# Nanobody substitutions at the interface with pantoate--beta-alanine ligase

The target is pantoate--beta-alanine ligase (AMP-forming) from Gammaproteobacteria.

Target sequence: MNNRTAEQRKIAPGLYKVLSSIADKLQAGERDLDEIIAIAGQELNEKGFRADDIQIRDADTLLEVSENSKRAVILVAAWLGDARLIDNKMVELA

Starting nanobody sequence: EVQLVESGGGVVQPGGSLRLSCAASGFSLSGFLLYWYRQAAGIERELIASIPGYGGAGYVDSVKGRFTISRDNSENTMYLQMNSLRAEDTGLYYCTALDARSIKLESSELYAYWGQGTLVTVSS

All structures and binding outcomes here are computed predictions, and none has been measured experimentally.

## G58D + L105S

The starting nanobody is the first baseline. Its G58, in CDR2, grazes target M90, and its L105, in CDR3, makes only light contact with target Q55 and R57. With both substitutions, predicted affinity increases, and the mutant becomes the baseline.

Binder D58 lies against target M90 and hydrogen-bonds to its backbone, while the S105 backbone bonds to target D53. Binder Y35 loses its packing with target V73. The new bonds plausibly anchor both loops to target strands, although their contributions cannot be separated.

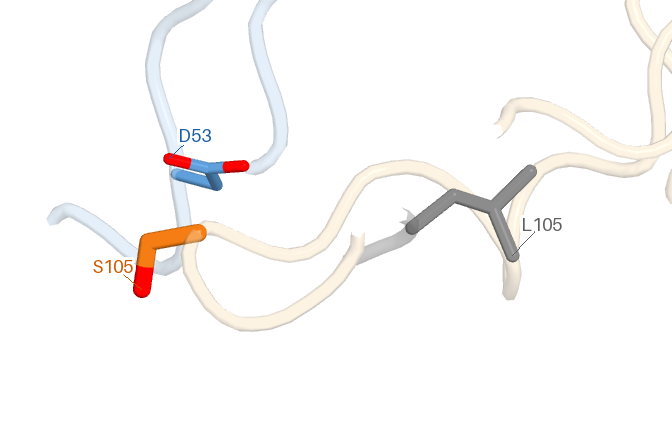
L105S beside target D53, with the old binder overlaid on the new pose, the old side chain in gray, the new one in orange and the target residue in blue. Each close-up shows one of several predicted models, with close polar atoms joined by dashes; some don't hold up in repeat predictions, and the text doesn't count them.

## S108Q

Binder S108, in CDR3, has marginal contact with target R57. Glutamine is predicted to be tolerated, with no clear gain, so the baseline stands. Q108 bonds to the arginine through its backbone, which suggests that the longer side chain adds little.

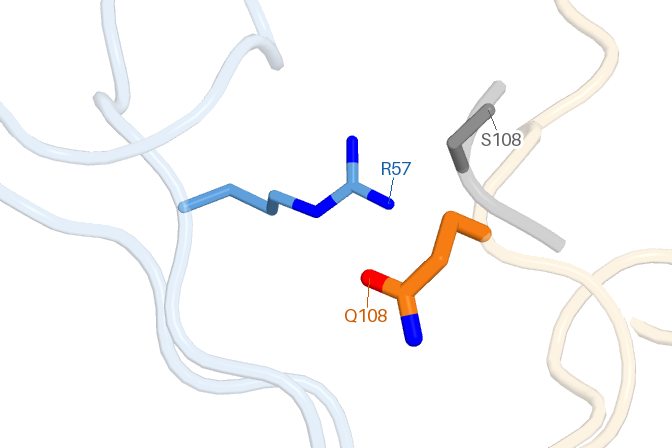
S108Q next to target R57.

## I103Y

In CDR3, binder I103 rests against target L75. The tyrosine mutant underperforms in silico and is dropped. It has no reliable modelled pose, so its contacts cannot explain the result. One possibility is that a bulky ring with a polar tip fits poorly against this aliphatic surface.

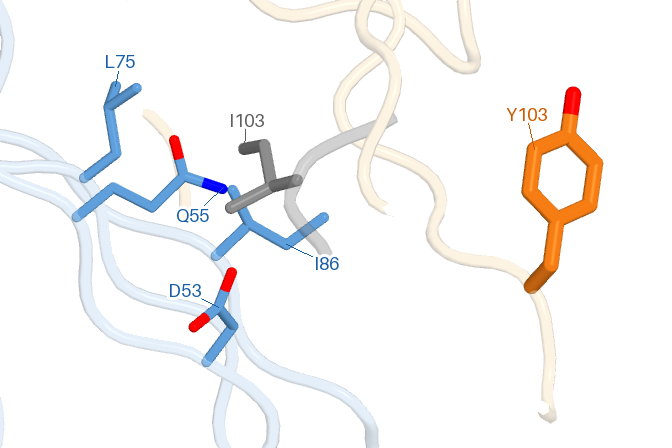
I103Y overlaid on the earlier design's pose, with target D53, Q55, L75 and I86.

## K104T

The backbone of binder K104, in CDR3, hydrogen-bonds to target Q55. With threonine here, predicted affinity increases sharply, and the substitution joins the baseline.

T104 bonds to target D52 through its side chain and to target D53 through its backbone. Binder S105 gains a bond to the target D52 backbone, while binder Y54 loses its packing on target L85. The likely benefit is better seating of this whole stretch of CDR3 along the acidic strand, helped by a short hydroxyl side chain.

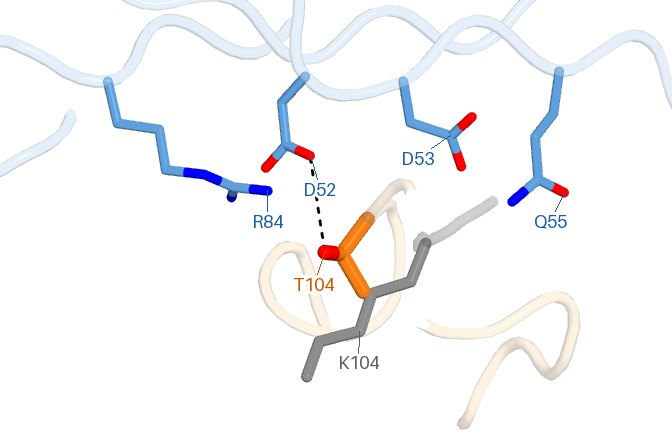
K104T with target D52, D53, Q55 and R84.

## S50T + Y59V

Both binder positions lie in CDR2, where S50 brushes target N88 and M90, and Y59 only just reaches the same methionine. The pair is predicted to be damaging and is not retained.

T50 hydrogen-bonds to target N88, and V59 remains peripheral. Binder E46 gains a salt bridge with target R71, and binder Y54 and V60 settle against target R9 and M90, respectively. These added contacts do not explain the decline.

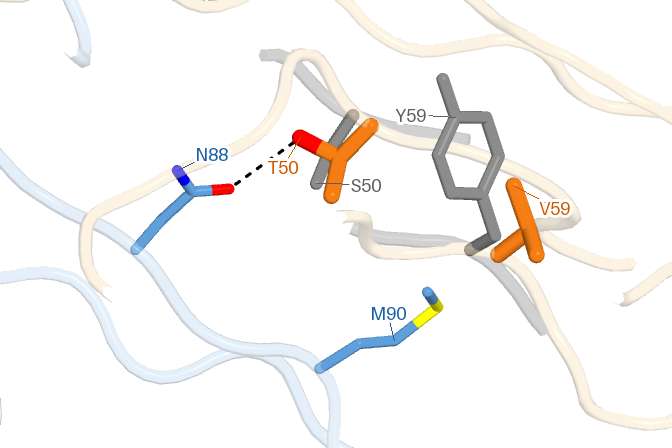
S50T + Y59V near target N88 and M90.

## G53S + R101G + I103L

Binder G53 in CDR2 and R101 in CDR3 lightly touch target D87 and R84, respectively. Binder I103 packs against target L75 and A77, with a backbone bond to target R84. Predicted affinity decreases steeply, and the baseline is kept.

S53 has no persistent contact, and G101 stays marginal. L103 keeps the backbone bond and the contact with target L75, but trades target A77 for Q55. Binder L110 moves from target L75 to Q55, and binder S105 loses hydrogen bonds to target D52. Leucine's different branching may unsettle CDR3, though the flexible glycine or the CDR2 change could also be responsible.

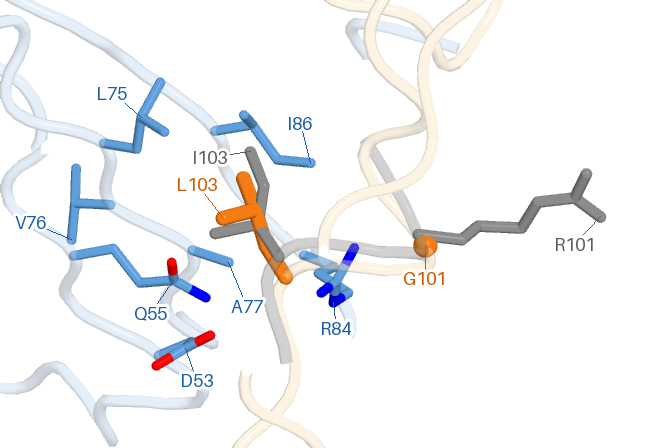
I103L and R101G with target residues including Q55, L75, A77 and R84.

## T104G

This substitution removes the side chain of binder T104, the CDR3 residue that bonds to target D52 and D53. The mutant underperforms by a wide margin in silico and is discarded.

G104 retains only the backbone bond to target D53. Binder S105 also loses bonds to target D52, and binder L33 no longer packs against target N88. Glycine lacks a hydroxyl and frees the backbone, which probably loosens the neighbouring residue as well.

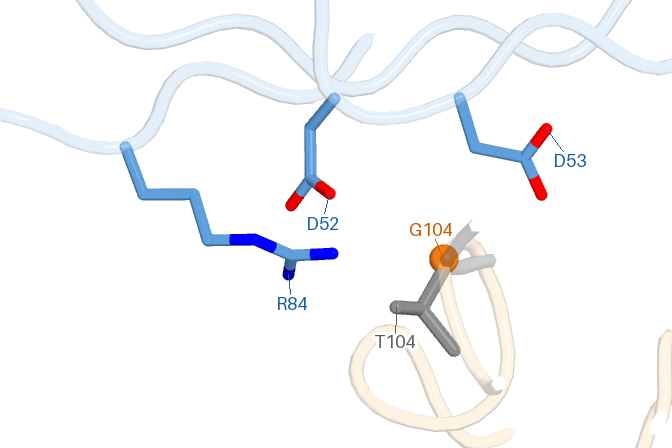
T104G with target D52, D53 and R84.

## A100Q + T104N

In CDR3, binder A100 sits against target I86 and makes a backbone bond to target R84, while binder T104 engages target D52 and D53. The combination is predicted to be severely damaging, so neither substitution is kept.

The mutant cannot be placed on the target with confidence, leaving the cause open. Glutamine may crowd a site suited to alanine, or asparagine may disturb the loop's fit along the strand.

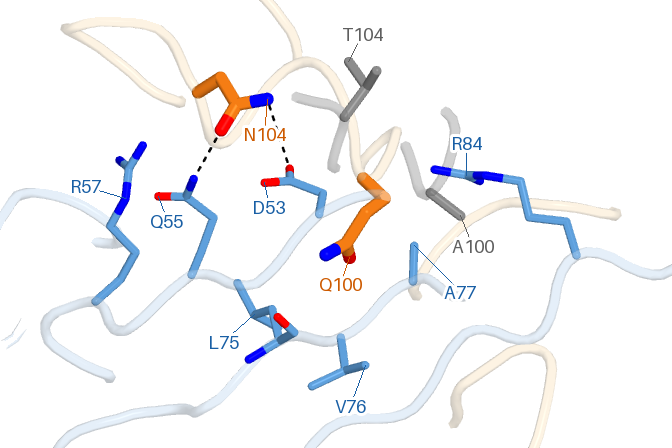
A100Q + T104N with target residues including D53, Q55, L75 and R84.

## P52S

Binder P52, in CDR2, skims target D87 and N88. Serine leaves predicted affinity essentially unchanged, and the baseline keeps proline.

S52 is just as loosely engaged, perhaps because it is too short to bond to either residue. In the binder framework, E46 gains a salt bridge with target R71, and V60 and D61 contact target E92, without evident net benefit.

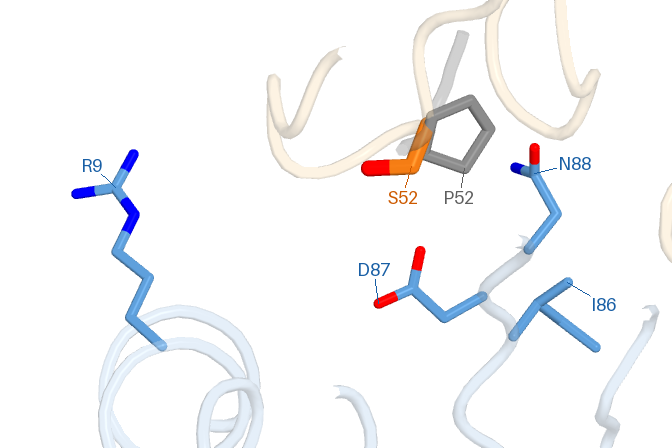
P52S near target R9, I86, D87 and N88.

## Y35I

Binder Y35, in CDR1, makes glancing contact with target V73, L75 and N88. Predicted affinity decreases with isoleucine, so tyrosine stays.

I35 forms no lasting contact, and binder L33 loses its packing against target I86. The larger ring may fill space and support its neighbours even when its own contacts are light.

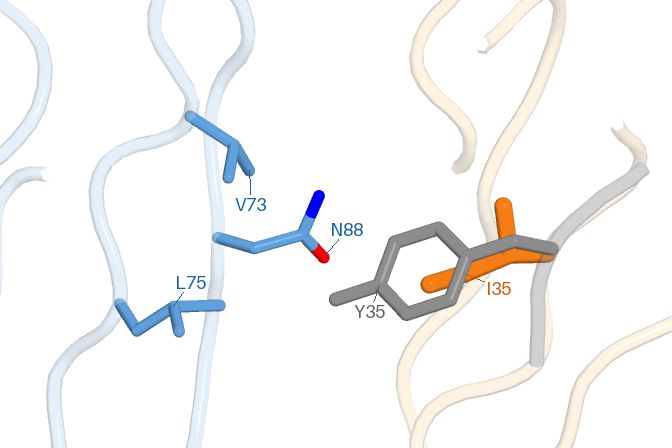
Y35I with target V73, L75 and N88.

## I103W + S108W

Tryptophan replaces two CDR3 residues: I103, which contacts target L75, A77 and R84, and S108, whose backbone now bonds to target R57. In silico, this mutant greatly underperforms the baseline and is set aside.

W103 lies against target Q55 and L75 but gives up the A77 packing and R84 bond, while W108 leans on target R57. Binder L98 loses its packing with target L75, L33 its packing with target N88, and T104 its bond to target D52. Together with I103Y, this suggests that large rings fit poorly at position 103, although W108 may share the blame.

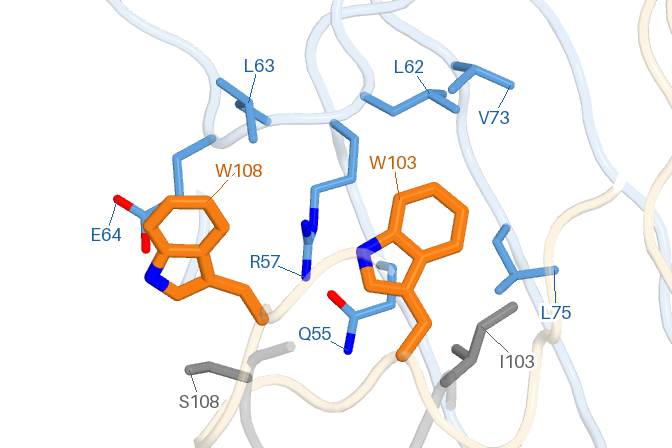
I103W + S108W, with the old binder overlaid on the new pose, near target residues including Q55, R57, L62 and L75.

## P52N

Asparagine replaces binder P52, the CDR2 residue at the fringe of target D87 and N88. The substitution is predicted to be advantageous and enters the baseline.

N52 hydrogen-bonds to target D87, and binder E46 forms a salt bridge with target R71. That bridge also appears with P52S, which brings no gain, so the new hydrogen bond is the likelier cause. The amide probably reaches a carboxylate that serine cannot.

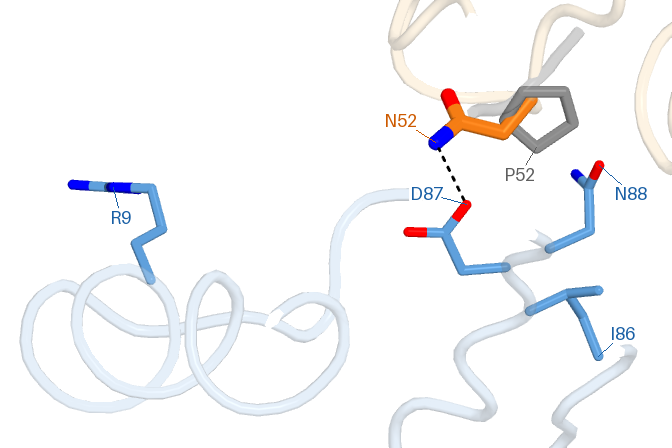
P52N near target R9, I86, D87 and N88.

## T104S + S105G

In the current baseline's CDR3, T104 makes a backbone bond to target D53, and S105 bonds to target D52 through both backbone and side chain. Predicted affinity decreases for the double mutant, which is not carried forward.

The pose shifts, and neither new residue holds a stable contact. Binder L33 and Y35 gain packing, but A100 and I103 lose theirs with target I86 and L75, respectively, and the salt bridge to target R71 disappears. Removing the S105 hydroxyl plausibly releases a CDR3 anchor, though this mutant does not isolate that effect.

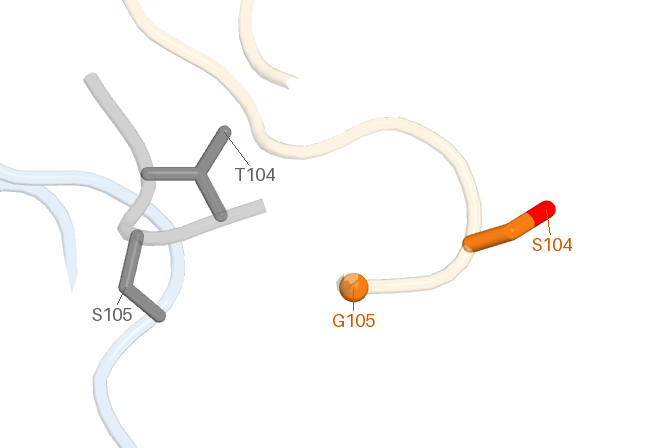
T104S + S105G, with the old binder overlaid on the new pose and no target residue near enough to draw.

## G53L + T104S + A112V

Binder G53, in CDR2, has no consistent target contact at this stage. In CDR3, T104 bonds to target D53 and A112 grazes target L62. The triple mutant outperforms the baseline in silico and replaces it.

V112 packs against target L62, L53 brushes target I86, and S104 preserves the backbone bond. Binder Y54 gains packing with target I11, while L33, S50 and A100 lose interactions with target I86, N88 and R84, respectively. Added hydrophobic contact may drive the gain, but no single substitution can be credited. Serine appears acceptable at 104 when S105 is present.

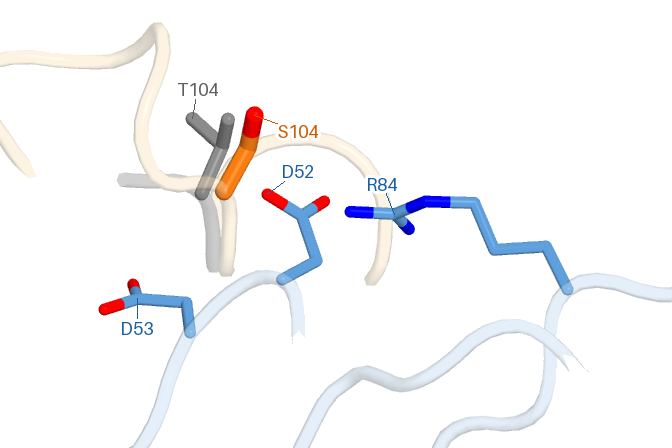
T104S with target D52, D53 and R84.

## L110N

Binder L110, in CDR3, lies against target R57 and L75. Asparagine is predicted to be damaging here, and leucine is retained.

N110 hydrogen-bonds to target R57 but loses the leucine's packing. Other contacts rearrange: a few form, while binder V112, Y54 and L33 lose their packing with target L62, I11 and N88, respectively. A polar bond seems a poor exchange for nonpolar cover over target L75.

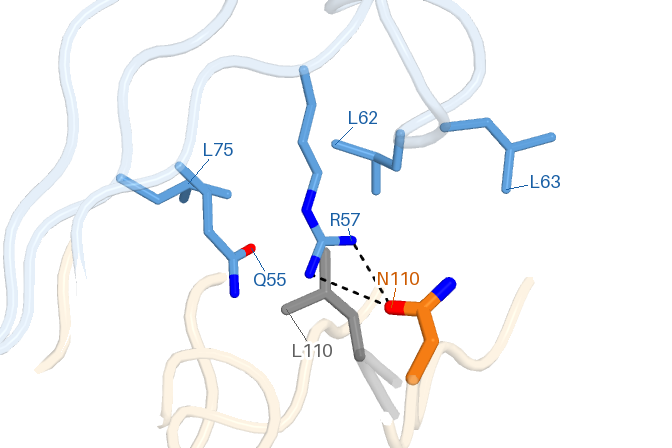
L110N with target Q55, R57, L62, L63 and L75.

## G55P + D58S

In CDR2, binder G55 has no regular target partner, whereas D58 packs against target M90 and bonds to its backbone. The mutant underperforms in silico, leaving the baseline in place.

P55 gains no contact, and S58 only grazes the methionine. Serine is probably too short to reproduce the aspartate's interactions, although proline could also constrain the loop unfavorably.

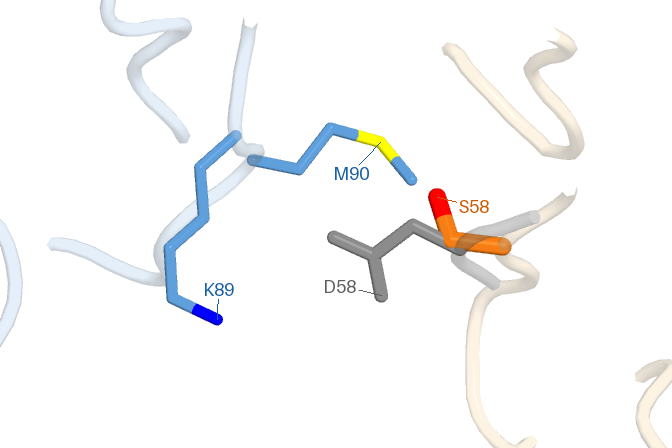
D58S beside target K89 and M90.

## G55H + G56N + S104R

In CDR2, binder G55 is unengaged and G56 lightly touches target R9. In CDR3, the S104 backbone bonds to target D53. Predicted affinity is about the same after these substitutions, so the baseline stands.

H55 remains unengaged, while N56 bonds to the backbone of target Q8 and packs against target R9. R104 keeps its backbone bond, suggesting that a hydroxyl is not essential there. Binder L33 and S108 gain contacts with target I86 and R57, but binder E106 approaches the like-charged target D52, which may offset the gains.

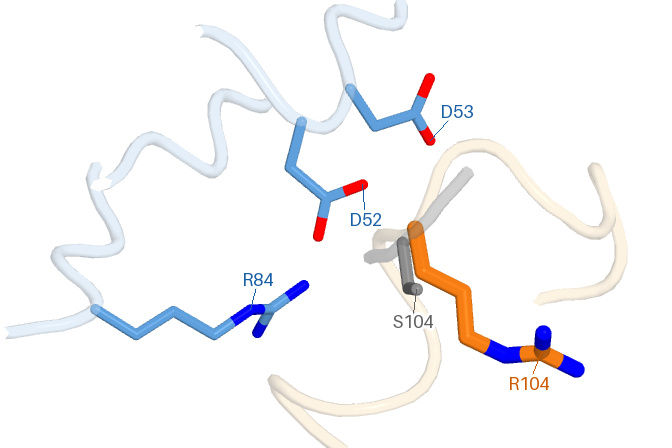
S104R with target D52, D53 and R84.

## P52N + G53L + G58D + K104S + L105S + A112V

The best design overall is the baseline established by G53L + T104S + A112V. Its predicted affinity is far higher than that of the starting nanobody, and its interface is modelled with confidence.

Final sequence: EVQLVESGGGVVQPGGSLRLSCAASGFSLSGFLLYWYRQAAGIERELIASINLYGGADYVDSVKGRFTISRDNSENTMYLQMNSLRAEDTGLYYCTALDARSISSESSELYVYWGQGTLVTVSS

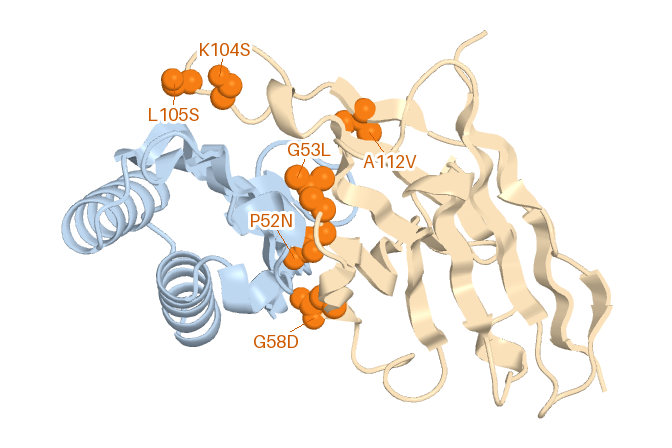
The final complex, with the target in pale blue, the binder in pale orange and side chains that differ from the start as orange spheres.

The predictions favor a binder that combines aliphatic packing with hydrogen bonds along the target's strands. In CDR3, L98, I103 and L110 cover target L75, A100 meets target I86, and V112 meets target L62. Binder S105 bonds to target D52, and the backbone at position 104 bonds to target D53. Threonine or serine suits position 104, and arginine is tolerated in one combination.

In CDR2, the predictions favor polar side chains with enough reach: N52 for target D87 and D58 for the target M90 backbone. Binder Y54 adds packing on target I11, and L33 and Y35 in CDR1 engage target N88. The framework also takes part, with Y37 and L47 against target A59 and D60, and E46 paired with target R71.

The predictions disfavor tyrosine at binder position 103, glycine at 104, isoleucine at 35 and asparagine at 110. I103L, I103W, A100Q, S105G and D58S also warrant caution, although each appears only alongside other substitutions. An extra hydrogen bond does not by itself ensure higher predicted affinity, particularly when it comes at the cost of hydrophobic packing.